The starting design was a 73-residue minibinder with two helices, both lying against its target, protein E6 from Alphapapillomavirus 2. All structures and binding outcomes here were predicted by computer, and none was measured in an experiment.

Target sequence: MAVAMSMDANCPKNIFLLCRNTGIGFDDLRLHCIFCTKQLTTTELQAFALRELNVVWRRGAPYGACARCLLVEGIARRLKYWEYSYYVSGVEEETKQSIDTQQIRCYMCHKPLVKEEKDRHRNEKRRLHKISGHWRGSCQYCWSRCTVRIPR

Starting design: NPELRKALVEVAQEGNELMNKKDKEVDKEHEKMQKNGASKKDLREDQKKLKRDYLKEMIYYPDDIQEYWEKII

In silico complex, binder last:
């Protein structure tokens, strides 16, 4: 079974499956950031998992992304790849799907928005942003534009 | 590539405030255009014009970095 399993079984993208397959407890898992090579702290590892981000494999070794690099990438990619922005109704019309059925990540911290956060965009008339072909919004923690800063 | 990474961080640090200002300008322009009956196509074209005012040309992503991002997200 183990020998015949796919590359996903040996190089899983899911962080909890990685822990299961290696026998390493989540709190003992050592992941490095694919962008800056620093080891993720336990808090960063928890945040990576909670944001439903995927493990990336390079030369047989697993990587994640630290909080600082995720923020830097979010800001930089909005600068480079922003296309246009619509209110929720415009997004629903364009995609022909309710916003409730779409995964929409925060463009700063990359957490998938929960229903309440999606509803907030509708109720407060805050636009969603199309970045590299994907609709992004703001989570509760990144809602205030002026409070999110790149840590040193 | 550490040098590319450093440049990206510097652009992101300076660009965040610029983009927040730009976002407010986009909000104002969107409201104005909706009051004037603009189509969604008109909104997209207007927003493309507003995009030209930022420093995106200084951001460079090698193909492997782009691939890593697409796999993580």
């Amino acid at each position: 079974m183990a020998v015949a399993m796919s590359m996903d079984a040996n190089c899983p993208k899911n962080i909890f499956l990685l822990c299961r397959n290696t026998g390493i407890g989540f709190d003992d898992l050592r992941l490095h950031c694919i962008f800056c090579t620093k080891q993720l702290t336990t808090t960063e590892l928890q945040a990576f998992a909670l944001r439903e981000l995927n493990v990336v494999w390079r030369r047989g070794a697993p990587y994640g992304a630290c909080a600082r690099c995720l923020l830097v990438e979010g800001i930089a990619r909005r600068l480079k790849y922003w296309e246009y922005s619509y209110y929720v109704s415009g997004v629903e019309e364009e995609t022909k799907q309710s916003i409730d059925t779409q995964q929409i990540r925060c463009y700063m911290c990359h957490k998938p928005l929960v229903k309440e956060e999606k509803d907030r965009h509708r109720n407060e008339k805050r636009r969603l942003h199309k970045i590299s072909g994907h609709w992004r919004g703001s989570c509760q923690y990144c809602w205030s534009r002026c409070t999110v800063r790149i840590p040193r | 590539n550490p040098e590319l990474r450093k440049a990206l961080v510097e652009v992101a640090q300076e660009g965040n405030e610029l983009m927040n200002k730009k976002d407010k300008e986009v909000d104002k322009e969107h409201e104005k255009m909706q009051k004037n009956g603009a189509s969604k196509k008109d909104l997209r074209e207007d927003q493309k014009k507003l995009k030209r005012d930022y420093l995106k040309e200084m951001i460079y992503y090698p193909d492997d970095i782009q691939e890593y991002w697409e796999k993580i997200i």

The binder's first helix laid hydrophobic side chains along target Val72, Ile75 and Leu79, then offered aspartates to target Arg78, Arg127 and Arg145. The second ran back past target Tyr84, Trp82 and Lys80 to finish near target Phe35. Each mutant was made from the best design so far, and all mutations were in the binder.

Pro62→Tyr changed a second-helix residue with no stable target contact. The mutant was predicted to bind far more weakly. Tyrosine found no partner either, and binder Tyr61 lost packing against target Glu73 and Arg77, suggesting a local disturbance.

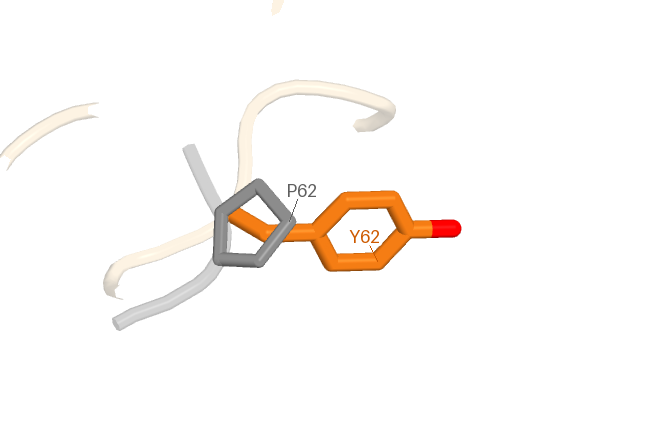
Pro62→Tyr, with the old side chain gray and the new one orange; target residues, otherwise blue, are too distant to be drawn. Only one of the repeated predictions is pictured each time, with dashes for its possible hydrogen bonds; some don't hold up in repeat predictions, and the text doesn't count them.

In Ala12→Val/Gly15→Ile/Glu17→Thr/Ile72→Phe, the alanine had touched target Ile75, the glycine had grazed target Leu79, the glutamate had been free, and the isoleucine had met target Phe35, Leu53 and Val56. The combination came out behind in the prediction. Valine, isoleucine and phenylalanine all reached more of the target, so their contacts did not explain the loss.

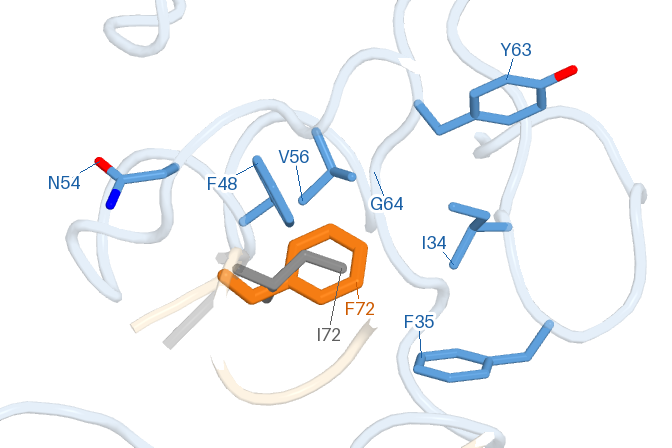
Ile72→Phe among target Ile34, Phe35, Phe48 and Val56.

Ile72→Leu altered only that residue beside target Phe35, Leu53 and Val56. It was predicted to be neutral. Leucine traded target Leu53 for Phe48 and Ala65 and kept the backbone pairing with target Asn54, apparently an even exchange.

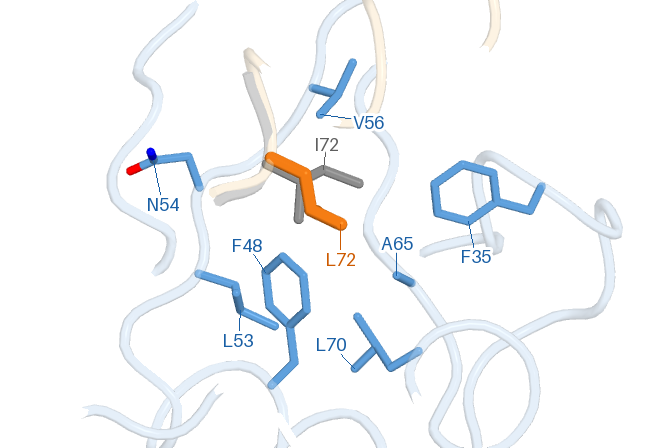
Ile72→Leu with target Phe35, Phe48, Asn54 and Val56.

Arg5→Glu/Ile59→Met/Trp69→Gln/Ile73→Gln replaced, respectively, a salt bridge to target Glu73 and side chains resting against target Leu79, Phe35 and His110. The set was predicted to be severely damaging, and the binder could not be placed reliably. Repulsion between binder Glu5 and target Glu73 may have contributed, but no mutation could be singled out.

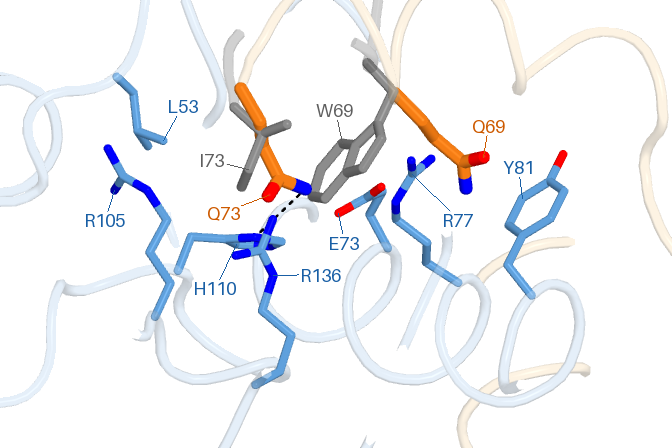
Trp69→Gln and Ile73→Gln with target Glu73, Arg77, Arg105 and His110.

Trp69→Lys exchanged a ring lying among target Phe35, Leu70, Glu73, Arg77 and His110. Predicted binding was weaker. Lysine touched only target Glu73 and, through its backbone, target Arg77, whose positive charge may have made it a poor neighbor.

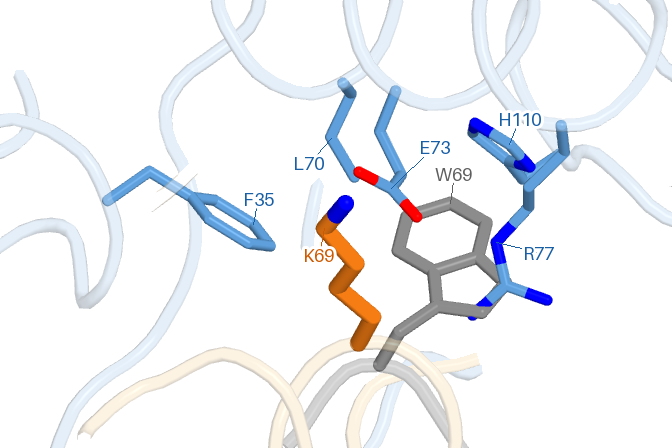
Trp69→Lys beside target Phe35, Glu73 and Arg77.

Met19→Phe changed a first-helix residue leaning on target Arg78 and Leu79. This mutant was predicted to bind more tightly and became the best design so far. Phenylalanine kept both contacts and added target Trp82 and His129, probably because a broad, rigid ring filled this partly aromatic site better.

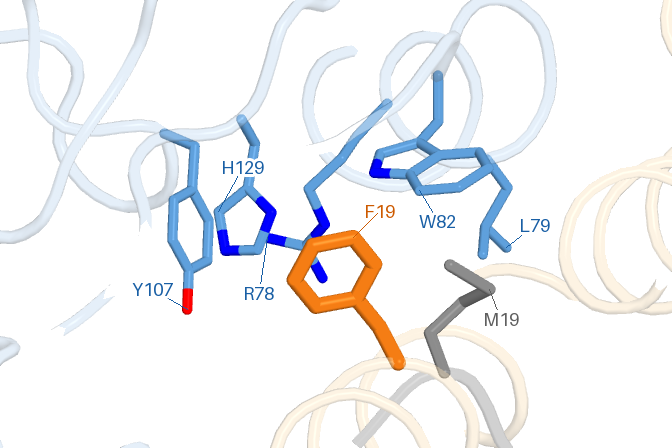
Met19→Phe with target Arg78, Leu79, Trp82 and His129.

Gln13→Val replaced a side chain that lay against target Ile150 and hydrogen-bonded to its backbone. The mutation was predicted to be deleterious. Valine preserved the packing but had no polar group for the bond, the likely cost.

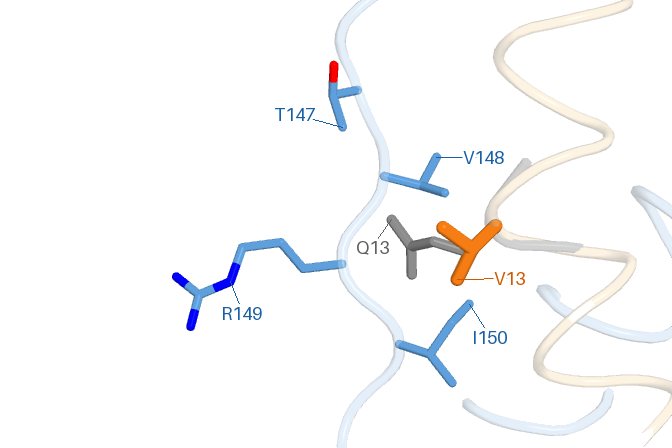
Gln13→Val near target Thr147 through Ile150.

Trp69→Gln returned to the tryptophan that spanned target Phe35, Glu73, Arg77 and their neighbors. It was predicted to be tolerated, though it was not kept. Glutamine held those three contacts and hydrogen-bonded to target Glu73. Unlike lysine, an uncharged amide could apparently stand in for the ring.

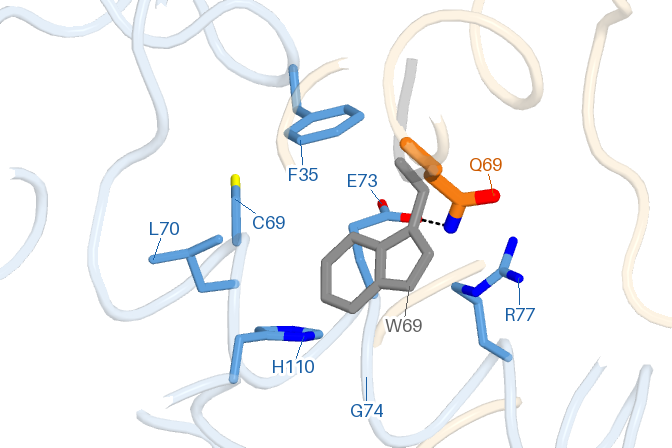
Trp69→Gln among target Phe35, Glu73, Arg77 and His110.

Lys48→Gln/Asp53→Lys/Ile72→Leu/Ile73→Gln changed two residues without lasting contacts and the terminal isoleucines, which had touched target Phe48 and Val56, and target Arg105 and His110, respectively. The mutant came out ahead in the prediction, and all four mutations were carried forward. Binder Gln48 hydrogen-bonded to the backbone of target Glu83, and binder Leu72 met target Phe35; the new lysine stayed free and the terminal glutamine made only glancing contact. The added bond may have helped, but only the leucine had been tried alone, without benefit.

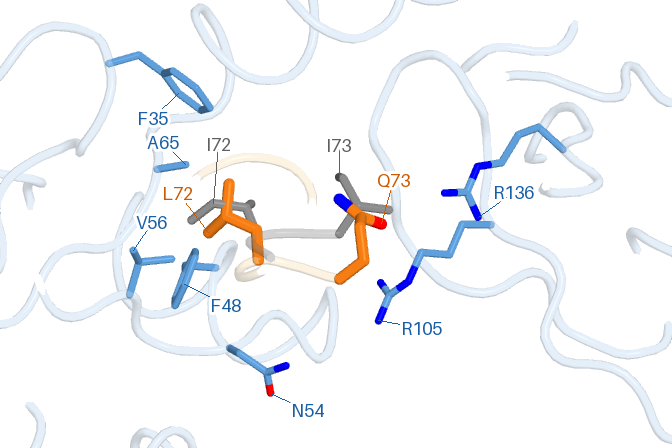
Ile72→Leu and Ile73→Gln with target Phe35, Phe48, Asn54 and Arg105.

Asn20→Trp replaced a residue that hydrogen-bonded to target Arg78 and touched target Arg145. Binding was predicted to be much weaker. Tryptophan reached target Tyr107 and Cys146 but gave up the bond, and binder Phe19 parted from target Leu79, suggesting that the bulk displaced the helix.

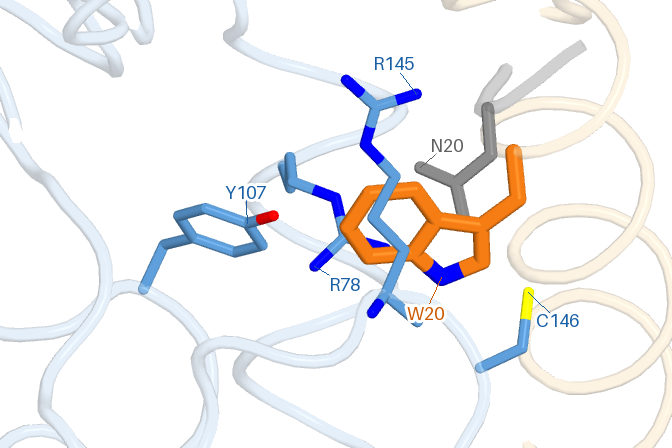
Asn20→Trp with target Arg78, Tyr107, Arg145 and Cys146.

Lys40→Leu changed a residue beside target Tyr86 that formed a salt bridge with target Glu93. The prediction was essentially unchanged. Leucine rested on both and on target Gly90, perhaps making up in packing for the missing charge pair.

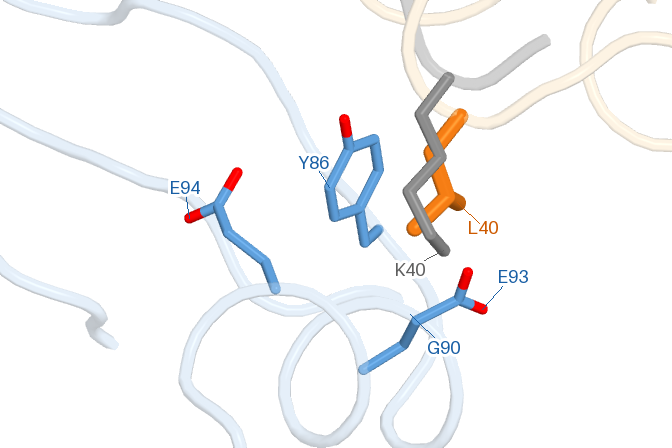
Lys40→Leu near target Tyr86, Gly90 and Glu93.

Arg5→Lys shortened the side chain paired with target Glu73. The mutant was predicted to bind more weakly. Lysine touched target Cys36 and made no salt bridge, so this pose seemed to depend on arginine's reach or shape as well as its charge.

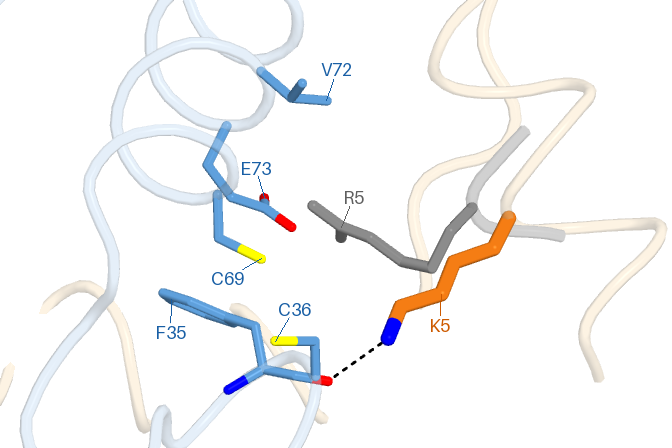
Arg5→Lys with target Phe35, Cys36 and Glu73.

Pro62→Tyr came up again, with the proline still lacking a stable contact. This time it was predicted to be beneficial, and it was kept. The binder shifted, setting the tyrosine against target Ala76, Lys80 and Tyr81, while binder Arg5 left target Glu73 for the like-charged target Arg68. The mutations accumulated since the first attempt presumably allowed a pose in which the ring was useful.

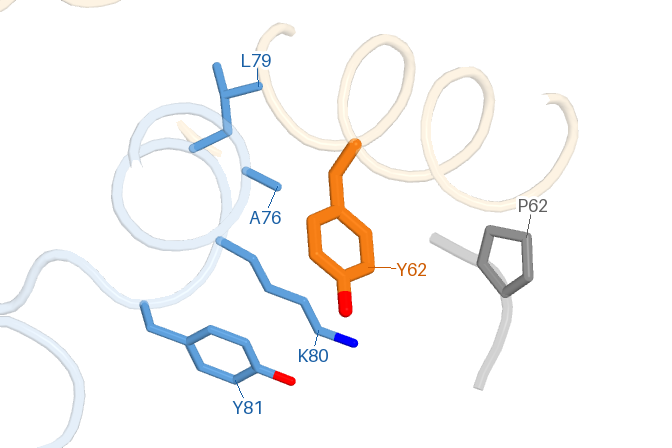
Pro62→Tyr with target Ala76, Leu79, Lys80 and Tyr81, the old binder overlaid on the new pose.

Arg44→Tyr swapped a residue lying against target Tyr84. The change was predicted to be neutral. Tyrosine made the same contact, which suggested that surface mattered more than charge there.

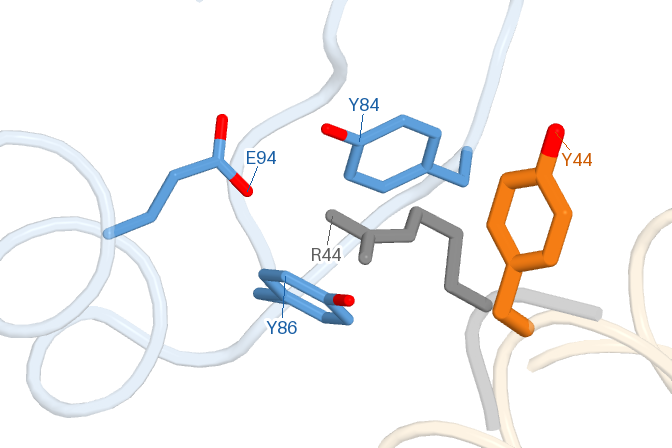
Arg44→Tyr beside target Tyr84, Tyr86 and Glu94.

In Leu8→Glu/Gln13→Arg/Val26→Tyr/Tyr62→Trp, the first three residues had touched target Val72, Ile150 and Trp82, respectively, and the tyrosine had met target Ala76, Lys80 and Tyr81. The mutant fell far behind in the prediction. In a shifted pose, glutamate had no partner, arginine only brushed target Ile150, the new tyrosine met target Arg127, and tryptophan retained just target Ala76. Lost packing at several sites probably added up.

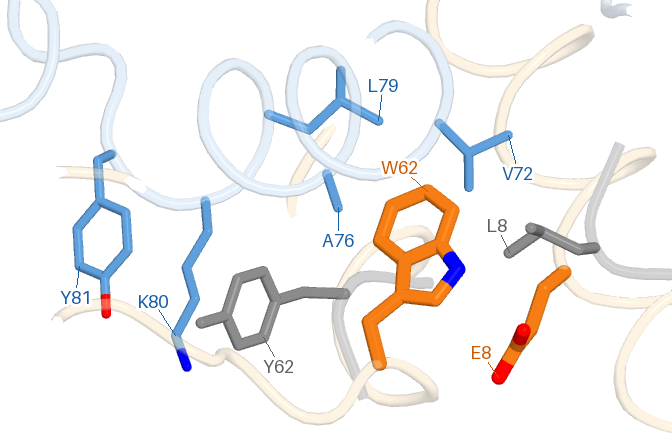
Tyr62→Trp and Leu8→Glu with target Val72, Ala76, Lys80 and Tyr81.

Arg5→Met/Leu8→Arg/Asp27→Ser/Glu31→Met altered contacts with target Arg68 and Val72, a salt bridge to target Arg127 and a hydrogen bond to target Tyr87. Together they were predicted to be strongly deleterious. The binder moved, its new arginine pairing with target Glu73 and its Ser27 and Met31 meeting target Tyr87. These contacts apparently did not repay the loss of leucine's packing and aspartate's salt bridge.

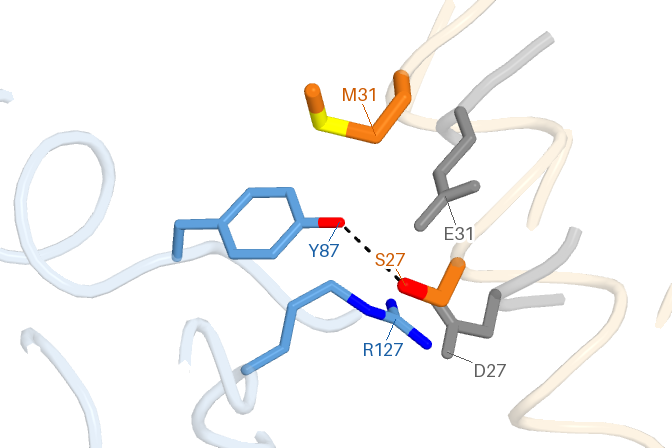
Asp27→Ser and Glu31→Met with target Tyr87 and Arg127.

Asp27→Glu lengthened the acid paired with target Arg127. Predicted binding stayed about level. Glutamate kept the salt bridge and added a hydrogen bond to target Tyr87, so either acid seemed to serve.

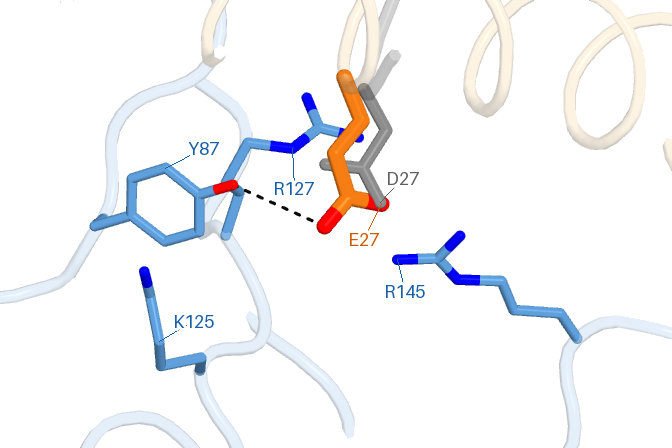
Asp27→Glu near target Tyr87, Lys125 and Arg127.

Gln47→Tyr replaced a residue that lay along target Trp82 and Tyr84 and hydrogen-bonded to the backbone of target Ser85. It was predicted to be tolerated and was not adopted. Tyrosine preserved those interactions and bonded to target Arg127, but binder Val26 and His30 lost contacts, possibly cancelling the gain.

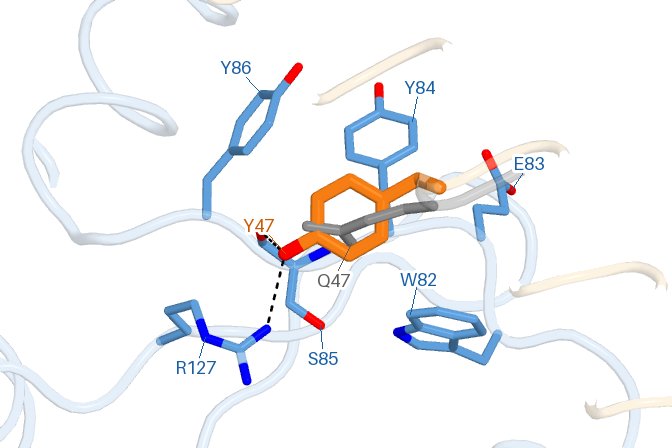
Gln47→Tyr with target Trp82, Tyr84, Ser85 and Arg127.

Arg5→Tyr/Lys6→Pro/Lys51→Glu/Ile59→Glu changed an arginine beside target Arg68, a free lysine, a lysine bonded to the backbone of target Trp82 and an isoleucine against target Lys80. The mutant was predicted to bind far more weakly. Tyrosine touched target Arg68 and Cys69, binder Glu51 bonded to the backbone of target Ser85, and binder Glu59 paired with target Lys80. These contacts did not explain the drop; proline may have distorted the first helix, but it was not tested alone.

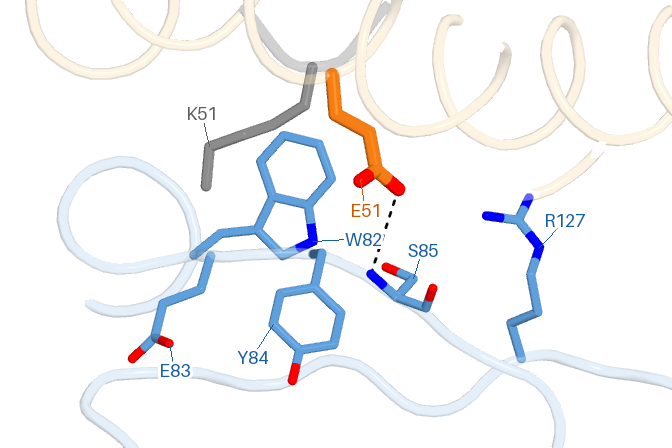
Lys51→Glu with target Trp82, Tyr84 and Ser85, the old binder overlaid on the new pose.

The best design overall carried Met19→Phe/Lys48→Gln/Asp53→Lys/Pro62→Tyr/Ile72→Leu/Ile73→Gln and was predicted to bind far more tightly than the start.

Final design: NPELRKALVEVAQEGNELFNKKDKEVDKEHEKMQKNGASKKDLREDQQKLKRKYLKEMIYYYDDIQEYWEKLQ

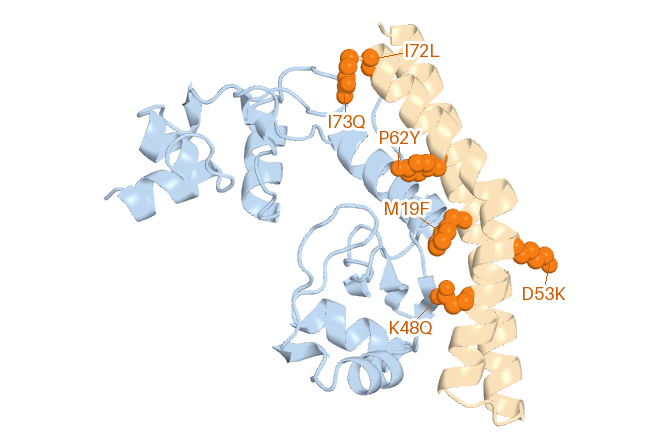
The final complex, with the target pale blue, the binder pale orange and side chains that differ from the start as orange spheres.

The predictions favored a binder that covered the target's surface from Val72 to Trp82 with hydrophobic and aromatic side chains. The clearest gains came from phenylalanine at binder position 19 and tyrosine at 62, the latter only with the earlier mutations present. Around these, the favored design had glutamine at 13, a small polar residue at 20 and either acid at 27 facing target Arg127. It also retained Leu8, Lys51 and Ile59, whose individual contributions were not isolated.

Binder positions 40, 44, 47 and 72 accepted replacements that preserved their main contacts, and 69 accepted glutamine in the earlier pose. The predictions disfavored valine at 13, tryptophan at 20 and lysine at 5 or 69, along with combinations that put a charge at 8 or 59 or a proline in the first helix.